Student: The target is a ubiquitin-like domain-containing protein from unclassified Candidatus Micrarchaeota: MSEFNIKVTQTTSGKEIILAVEGDYSVSSVLEVLAENLHLKDRFVLATKENKILNPDMTLEEAEIKENQELLLIPDPTGG

The starting antibody Fv, numbered sequentially along each chain, is: VH: EVKLVESGGDLVKPGGSLKLSCAASGFTIDEYTMSWVRQTPDKRLEWVATISYGEGDTYYPDSVKGRFTISRDNAKNTLYLQIDSLKSEDTAIYFCARDSLYSVMAYWGQGTSVTVSS VL: DIVMTQSPATLSVTPGDRVSLSCRASQTIHRDLHWYQQKSHESPRLLIKFASRLASGIPSRFSGSGSGSDFTLSINSVEPEDVGVYYCQNERYSSSTFGGGTKLEIK

Predicted structure:
């Protein structure tokens, strides 16, 4: 898998982060990196700009995430 | 600080039942997926039960399904494992573990020992 | 069901050696592979998450690599306190599978 960039916007702060990822990264692994880099203390999910929440067990390729795709990091609606 | 403390392990006879407890501190138990993992005398690790955060869906491997029941008491912040119809192969150290927010067992208790012997 | 196979079963080394422990999955698990260390009379401790990310508080002599079905845990210079058993694990919300372990011991 070749490396590509995605842009993630944390909706609670407006902060934007550009991540280098590969298509075989799981959504869970991306969330873990974001949680550490942003020092997250609450549960978050990744979603498309259309607010489609990504399944944590899918890879980015399986979720059809493309180079320079913009994603949202939003509070997990099930965890509060 | 996240802390998990198991208790309730005992020496029991085949066919008996046992309820294990895992007291959690430093977090609210229903906000995380929680699991039980056992270590048999040959040192192999075997996952035996999971309860998901929030709605509390439960999952078990086929080897224990129907005999093991995972549950939690949110008021006591405690995870449980009910083991029915005990068999000699259930002899193990039982650990509770909290998944991270993203499917990693980052926190483990010290374990409680169950011995099934005639 | 995914089977996780670890090799070797036992690895005897001298302090300072560079060592590598192997874990193979029976089908692709992409990068969803975690490594744990268990010292005598202790519970497992998370070392590496998602194949290559070092867990908090773990010394930098540990590293992980691989993706798909073949994974490696490396200890670049073994210390006496690294004695113990090392387990790989694939975890999903609905199931989890551990390898059989590799025992690391000092000659």
């Amino acid at each position: 898998m070749s490396e590509f960039n995605i842009k993630v916007t944390q909706t609670t702060s407006g902060k934007e982060i550009i991540l280098a990822v590969e298509g075989d990264y799981s959504v869970s692994s991306v969330l873990e990196v974001l949680a550490e880099n942003l020092h997250l203390k609450d549960r978050f999910v990744l979603a498309t700009k259309e607010n489609k929440i990504l399944n944590p067990d899918m890879t980015l390729e399986e979720a059809e995430i493309k180079e320079n795709q913009e994603l949202l990091l939003i509070p997990d609606p099930t965890g509060g | 600080e996240v802390k998990l403390v198991e208790s309730g392990g005992d020496l029991v006879k085949p066919g008996g039942s046992l309820k294990l407890s895992c007291a959690a501190s430093g977090f609210t138990i229903d906000e995380y997926t929680m699991s039980w993992v056992r270590q048999t005398p040959d040192k192999r690790l075997e996952w035996v039960a999971t309860i998901s955060y929030g709605e509390g869906d439960t999952y078990y491997p086929d080897s224990v399904k129907g005999r093991f029941t995972i549950s939690r008491d949110n008021a006591k912040n405690t995870l449980y494992l009910q083991i029915d119809s005990l068999k000699s192969e259930d002899t193990a150290i039982y650990f509770c573990a909290r998944d991270s927010l993203y499917s990693v067992m980052a926190y483990w208790g010290q374990g409680t020992s169950v011995t099934v012997s005639s | 069901d995914i089977v996780m196979t670890q090799s070797p079963a036992t690895l005897s080394v001298t302090p300072g050696d560079r060592v590598s422990l192997s874990c193979r999955a029976s089908q692709t698990i992409h990068r969803d592979l975690h490594w744990y260390q268990q010292k005598s009379h202790e519970s497992p401790r998370l070392l590496i998450k998602f194949a290559s990310r070092l867990a908090s508080g773990i010394p930098s002599r540990f590293s992980g690599s691989g993706s798909g079905s073949d994974f490696t845990l490396s200890i670049n210079s073994v210390e006496p306190e690294d004695v113990g058993v090392y387990y790989c694990q694939n975890e999903r919300y609905s199931s989890s599978t551990f390898g059989g372990g590799t025992k690391l011991e000092i000659k």

Tutor: All structures and outcomes here are predictions and may not reflect real binding.

Student: Does heavy Tyr102Thr compromise binding?

Tutor: Yes, severely, in the prediction. This CDR-H3 tyrosine lies against the target's helical Leu31, Glu32 and Ala35. Threonine, probably too short to cover them, yields no reliable pose.

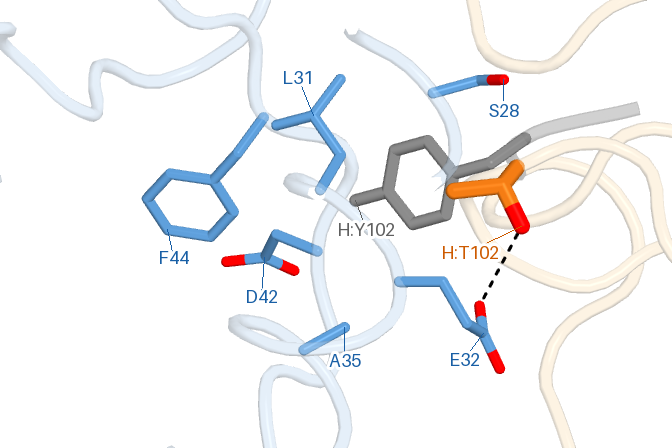
Heavy Tyr102Thr near target Leu31, Glu32 and Ala35, with the old side chain gray, the new orange and the target blue. Dashes in these pictures mark polar contacts in a single prediction; a bond that most other predictions lack is treated as absent in the text.

Student: Should I expect heavy Tyr102Asp + light Arg53Ile + light Arg92Lys to boost binding?

Tutor: No, expect a steep decline. Besides the tyrosine, it removes light Arg53, which touches target Val33 and pairs with Glu36, and light Arg92, which grazes target Asp57. Placement becomes uncertain, and blame can't be divided.

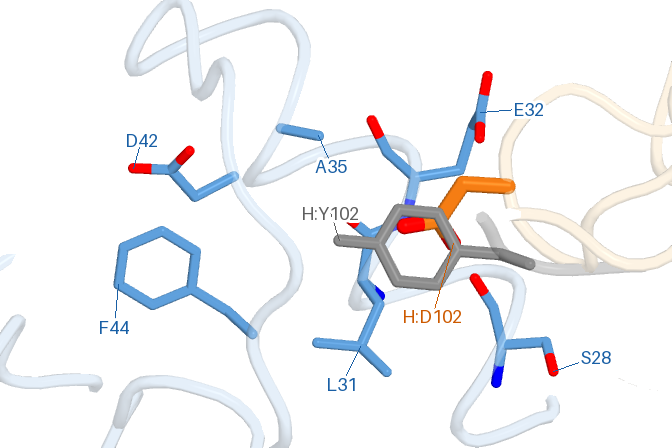
Heavy Tyr102Asp, overlaid on the parent pose, near target Leu31, Glu32 and Ala35.

Student: Would heavy Tyr102Arg be an upgrade?

Tutor: No, a large predicted downgrade, with no trustworthy pose. Arginine could pair with target Glu32, but apparently can't replace the ring's packing.

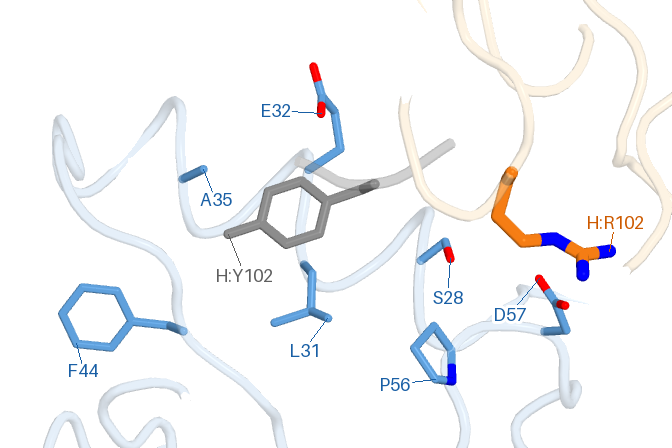
Heavy Tyr102Arg, overlaid on the parent pose, near target Leu31, Glu32 and Ala35.

Student: What's the verdict on heavy Tyr53Gln?

Tutor: Unfavorable, with weaker predicted binding. This CDR-H2 ring rests on target Arg43, and aromatic faces suit arginine's flat, charged end. With glutamine, the docking is unclear.

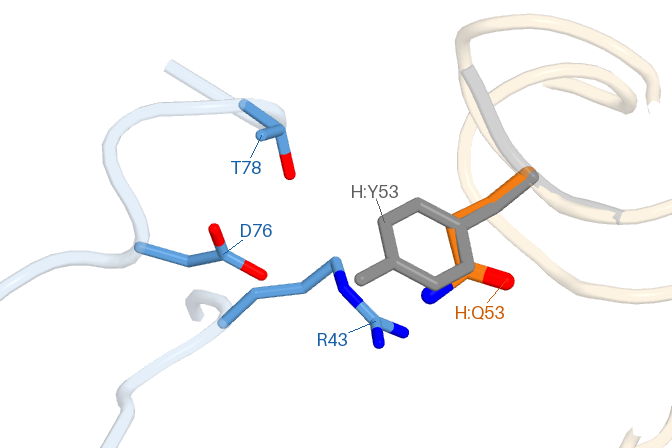
Heavy Tyr53Gln, overlaid on the parent pose, near target Arg43.

Student: Does light His30Met bind more tightly than the parent sequence?

Tutor: No, predicted binding is essentially unchanged, so histidine stays. Either residue at this CDR-L1 position touches target Thr59. New contacts, heavy Tyr53 with target Gly80 and light Arg92 with target Glu62, bring no evident benefit.

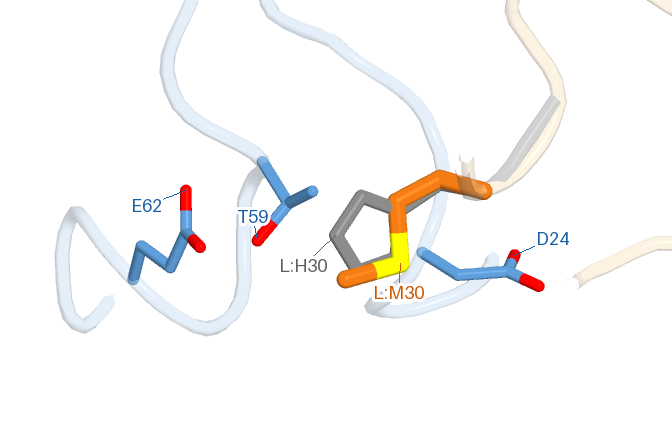
Light His30Met near target Thr59 and Glu62.

Student: Is heavy Tyr102Trp predicted to bind more strongly?

Tutor: No, far more weakly, and it can't be placed with confidence. Aromaticity alone seems insufficient against the target helix; tyrosine's size or hydroxyl may matter.

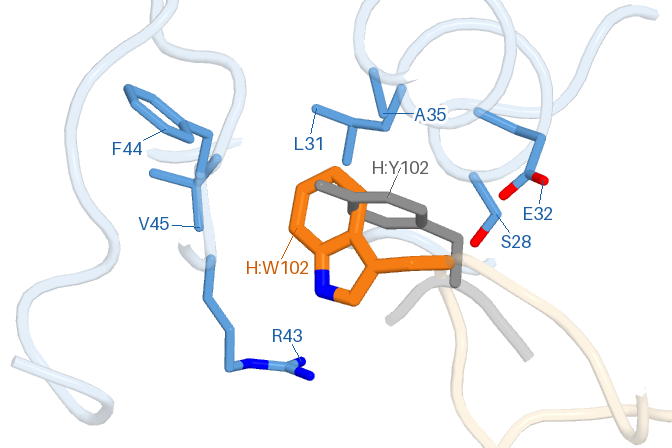
Heavy Tyr102Trp, overlaid on the parent pose, near target Leu31, Glu32 and Ala35.

Student: Does heavy Tyr53Leu compromise binding?

Tutor: Yes, a large loss is predicted, leaving the pose in doubt. Leucine is hydrophobic but offers target Arg43 no flat face.

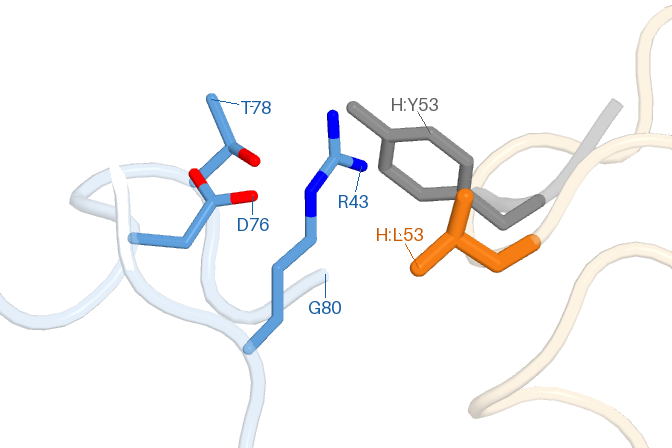
Heavy Tyr53Leu near target Arg43.

Student: Should I expect a boost from heavy Tyr53Asp?

Tutor: No, expect a decline. Aspartate could complement target Arg43's charge, yet no dependable pose emerges. All three replacements suggest the ring matters.

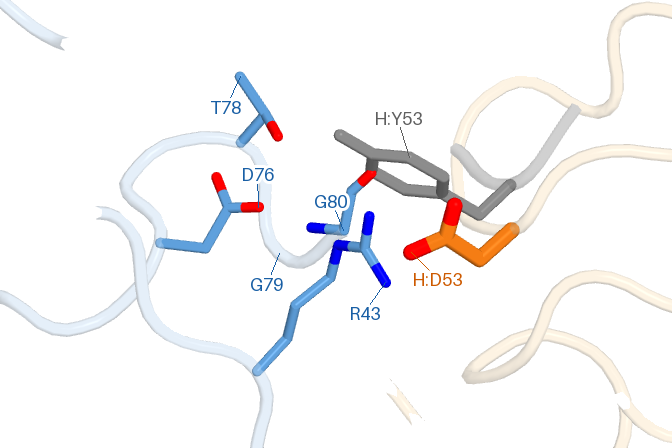
Heavy Tyr53Asp near target Arg43 and Asp76.

Student: Suppose someone swaps in heavy Leu101Asn. Is that an upgrade?

Tutor: Yes, a predicted upgrade, and it becomes the parent sequence. In CDR-H3, leucine packs against target Arg43 and forms a backbone hydrogen bond with it; asparagine retains only the packing. The contacts don't explain the gain, though a polar residue may suit this charged loop.

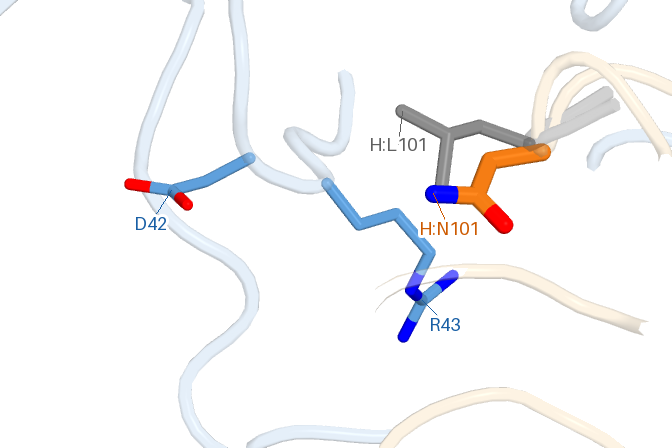
Heavy Leu101Asn near target Asp42 and Arg43.

Student: What's the verdict on light Phe50Leu?

Tutor: Very unfavorable for predicted binding. This CDR-L2 ring covers the target helix at Ser28, Ser29 and Glu32. Leucine gives no credible pose, perhaps because it covers less surface.

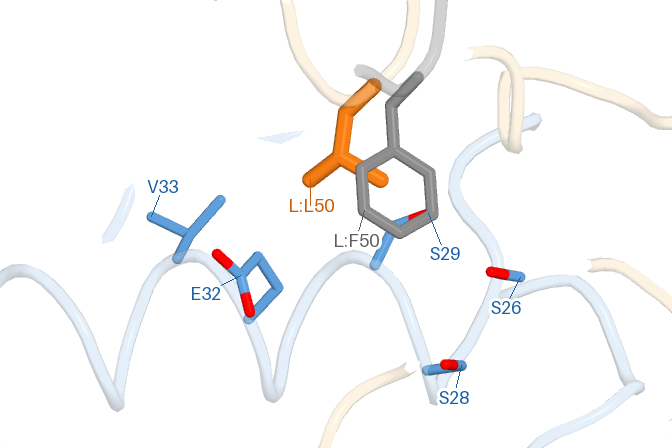
Light Phe50Leu near target Ser28, Ser29 and Glu32.

Student: Does heavy Asn101Phe bind more tightly?

Tutor: No, predicted binding is much weaker. Asparagine sits against target Arg43, whereas phenylalanine leaves the docking unresolved. The ring may be too bulky here.

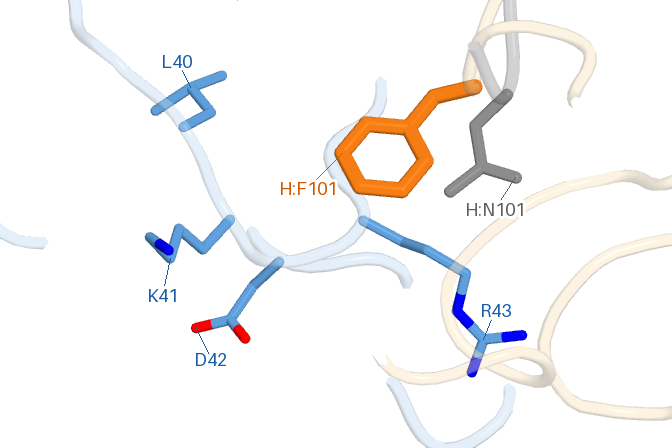
Heavy Asn101Phe near target Lys41, Asp42 and Arg43.

Student: Is light His30Gly + light Arg31Ile + light Tyr93Arg predicted to bind more strongly?

Tutor: Yes, far more strongly, making this candidate the parent sequence. The pose shifts. Light Gly30 trades histidine's contact with target Thr59 for a backbone hydrogen bond to Asp24. Light Ile31 gives up arginine's salt bridges to target Glu22 and Asp24, and nestles against Tyr25 and Ser29. In CDR-L3, light Arg93 only brushes target Asp57, losing tyrosine's backbone hydrogen bond.

New hydrogen bonds also join heavy Asn101 to target Lys41's backbone, and light Thr28 and Arg92 to target Asp24. The overall fit may be better, but no single change can take the credit.

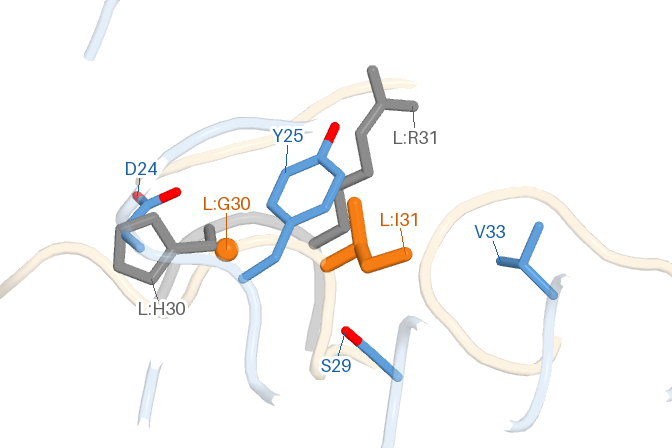
Light Arg31Ile + light His30Gly near target Asp24, Tyr25 and Ser29, with the old binder overlaid on the new pose.

Student: Does light Asp32Ser compromise binding relative to that parent sequence?

Tutor: Yes, according to the prediction. This CDR-L1 aspartate hydrogen-bonds to target Ser26, while the shorter serine makes no lasting contact. The bonds from heavy Asn101 to target Lys41 and light Gly30 to target Asp24 also vanish, suggesting aspartate steadies the wider interface.

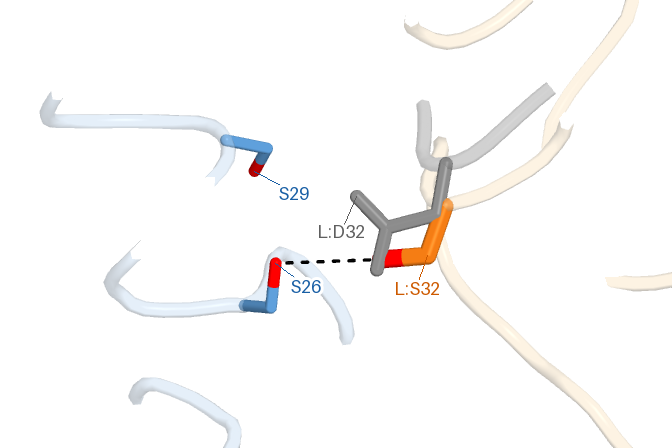
Light Asp32Ser near target Ser26 and Ser29.

Student: Should I expect heavy Ser100Arg + heavy Tyr102Gln + light Ile31Val to boost binding?

Tutor: No, expect a sharp decline. Heavy Tyr102 by now also touches target Arg43 and hydrogen-bonds to Phe44's backbone; glutamine merely grazes Pro56. Heavy position 100 swaps a faint contact with target Glu32 for faint ones with Leu40 and Arg43. Light Val31 keeps target Tyr25 but loses Ser29.

Heavy Asn101 also lets go of target Lys41 and Arg43, although light Arg92 gains a salt bridge to target Asp24. Earlier candidates make the missing tyrosine the likeliest cause.

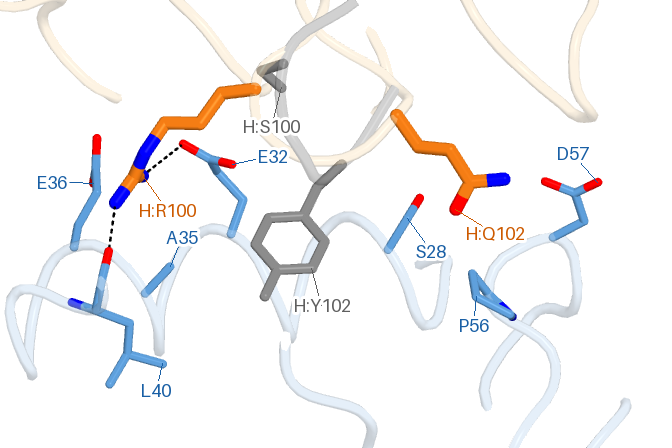
Heavy Tyr102Gln + heavy Ser100Arg near target Glu32, Leu40 and Pro56.

Student: Would light Arg53Met be an upgrade?

Tutor: Yes, a predicted upgrade, carried into the parent sequence. This CDR-L2 position loses its salt bridge to target Glu36, but methionine still lies along Val33 and Glu36 and adds Glu32. Nonpolar packing on the helix seems worth more here than the charge pair.

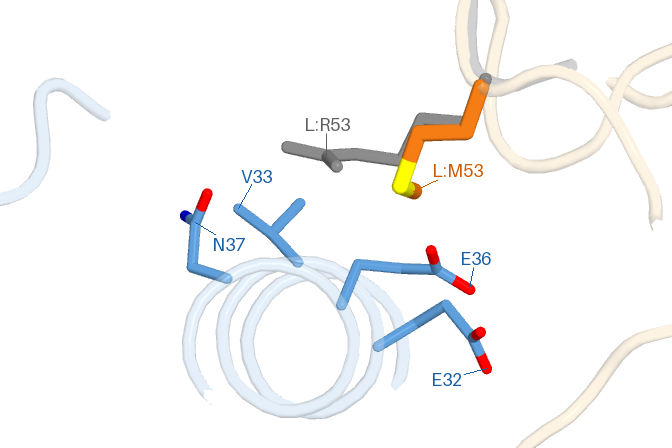
Light Arg53Met near target Glu32, Val33 and Glu36.

Student: What's the verdict on heavy Asn101Ser?

Tutor: Unfavorable, with weaker computed binding. Serine preserves the backbone hydrogen bond that asparagine now makes to target Arg43, but loses the packing there and the bond to Lys41's backbone, probably for lack of reach. Heavy Tyr102's added contact with target Ala35 doesn't compensate.

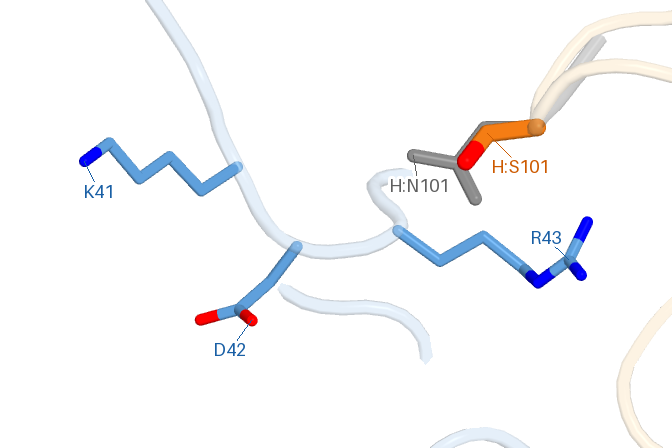
Heavy Asn101Ser near target Lys41 and Arg43.

Student: Does light Ile31Glu bind more tightly?

Tutor: No, modelled binding is far weaker. Glutamate touches and hydrogen-bonds to target Tyr25 but loses Ser29. Light Phe50 gains contact with target Ser28, while light Thr28 stops packing against target Asp24. A negative charge is probably unwelcome on this acidic surface.

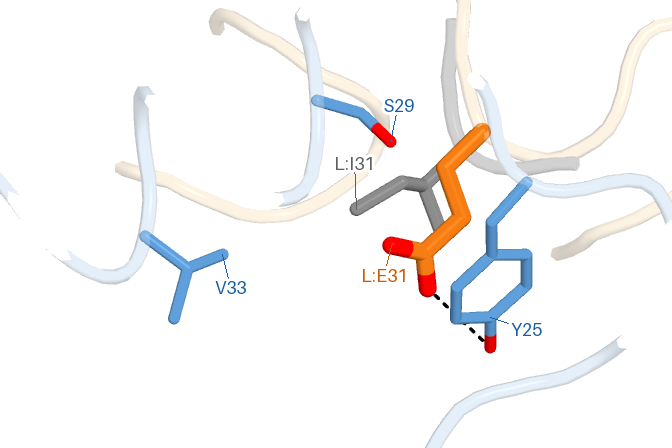
Light Ile31Glu near target Tyr25 and Ser29.

Student: Is light Asp32Tyr predicted to bind more strongly?

Tutor: No, much more weakly, with no convincing pose. Tyrosine removes the carboxylate that bonds to target Ser26 and may crowd the site.

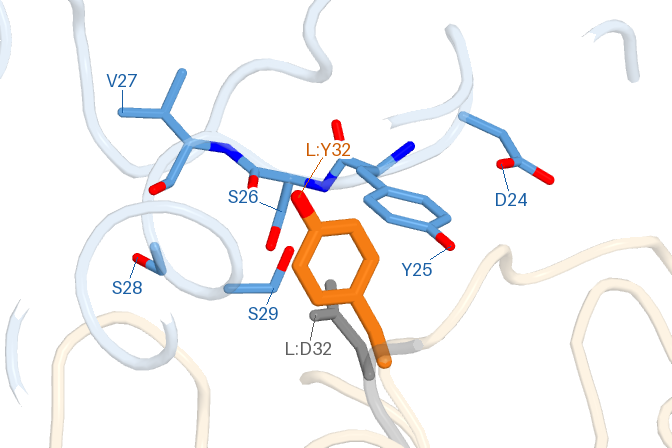
Light Asp32Tyr, overlaid on the parent pose, near target Ser26.

Student: Which design comes out best?

Tutor: The one carrying heavy Leu101Asn + light His30Gly + light Arg31Ile + light Tyr93Arg + light Arg53Met. It has a confidently modelled interface and far better predicted binding than the start: VH: EVKLVESGGDLVKPGGSLKLSCAASGFTIDEYTMSWVRQTPDKRLEWVATISYGEGDTYYPDSVKGRFTISRDNAKNTLYLQIDSLKSEDTAIYFCARDSNYSVMAYWGQGTSVTVSS VL: DIVMTQSPATLSVTPGDRVSLSCRASQTIGIDLHWYQQKSHESPRLLIKFASMLASGIPSRFSGSGSGSDFTLSINSVEPEDVGVYYCQNERRSSSTFGGGTKLEIK

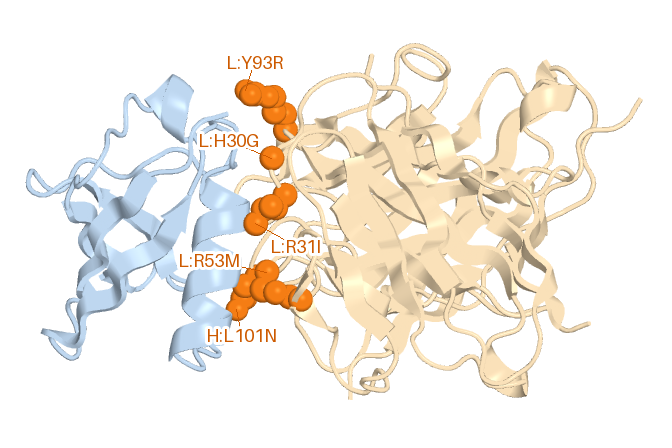
The final complex, with the target pale blue, the binder pale orange and side chains differing from the start as orange spheres.

Student: What does this target want from a binder?

Tutor: The predictions favor aromatic rings at three positions: heavy Tyr102 on target Leu31, Glu32 and Arg43, heavy Tyr53 on target Arg43, and light Phe50 on target Ser29 and Glu32. They favor compact polar partners for the target's loops, with heavy Asn101 at Lys41 and Arg43, and light Asp32 at Ser26. Nonpolar side chains suit light 31, as isoleucine against target Tyr25 and Ser29, and light 53, as methionine along the helix.

Light Gly30 and Arg93 are supported only as a set with Ile31. In the final model, light Arg93 pairs with target Glu62, and light Lys49, never varied, with target Glu32 and Glu36.

The predictions argue against replacing those three rings, putting serine or a bulky ring at heavy 101 or light 32, placing an acid at light 31, or assuming that every salt bridge is worth keeping.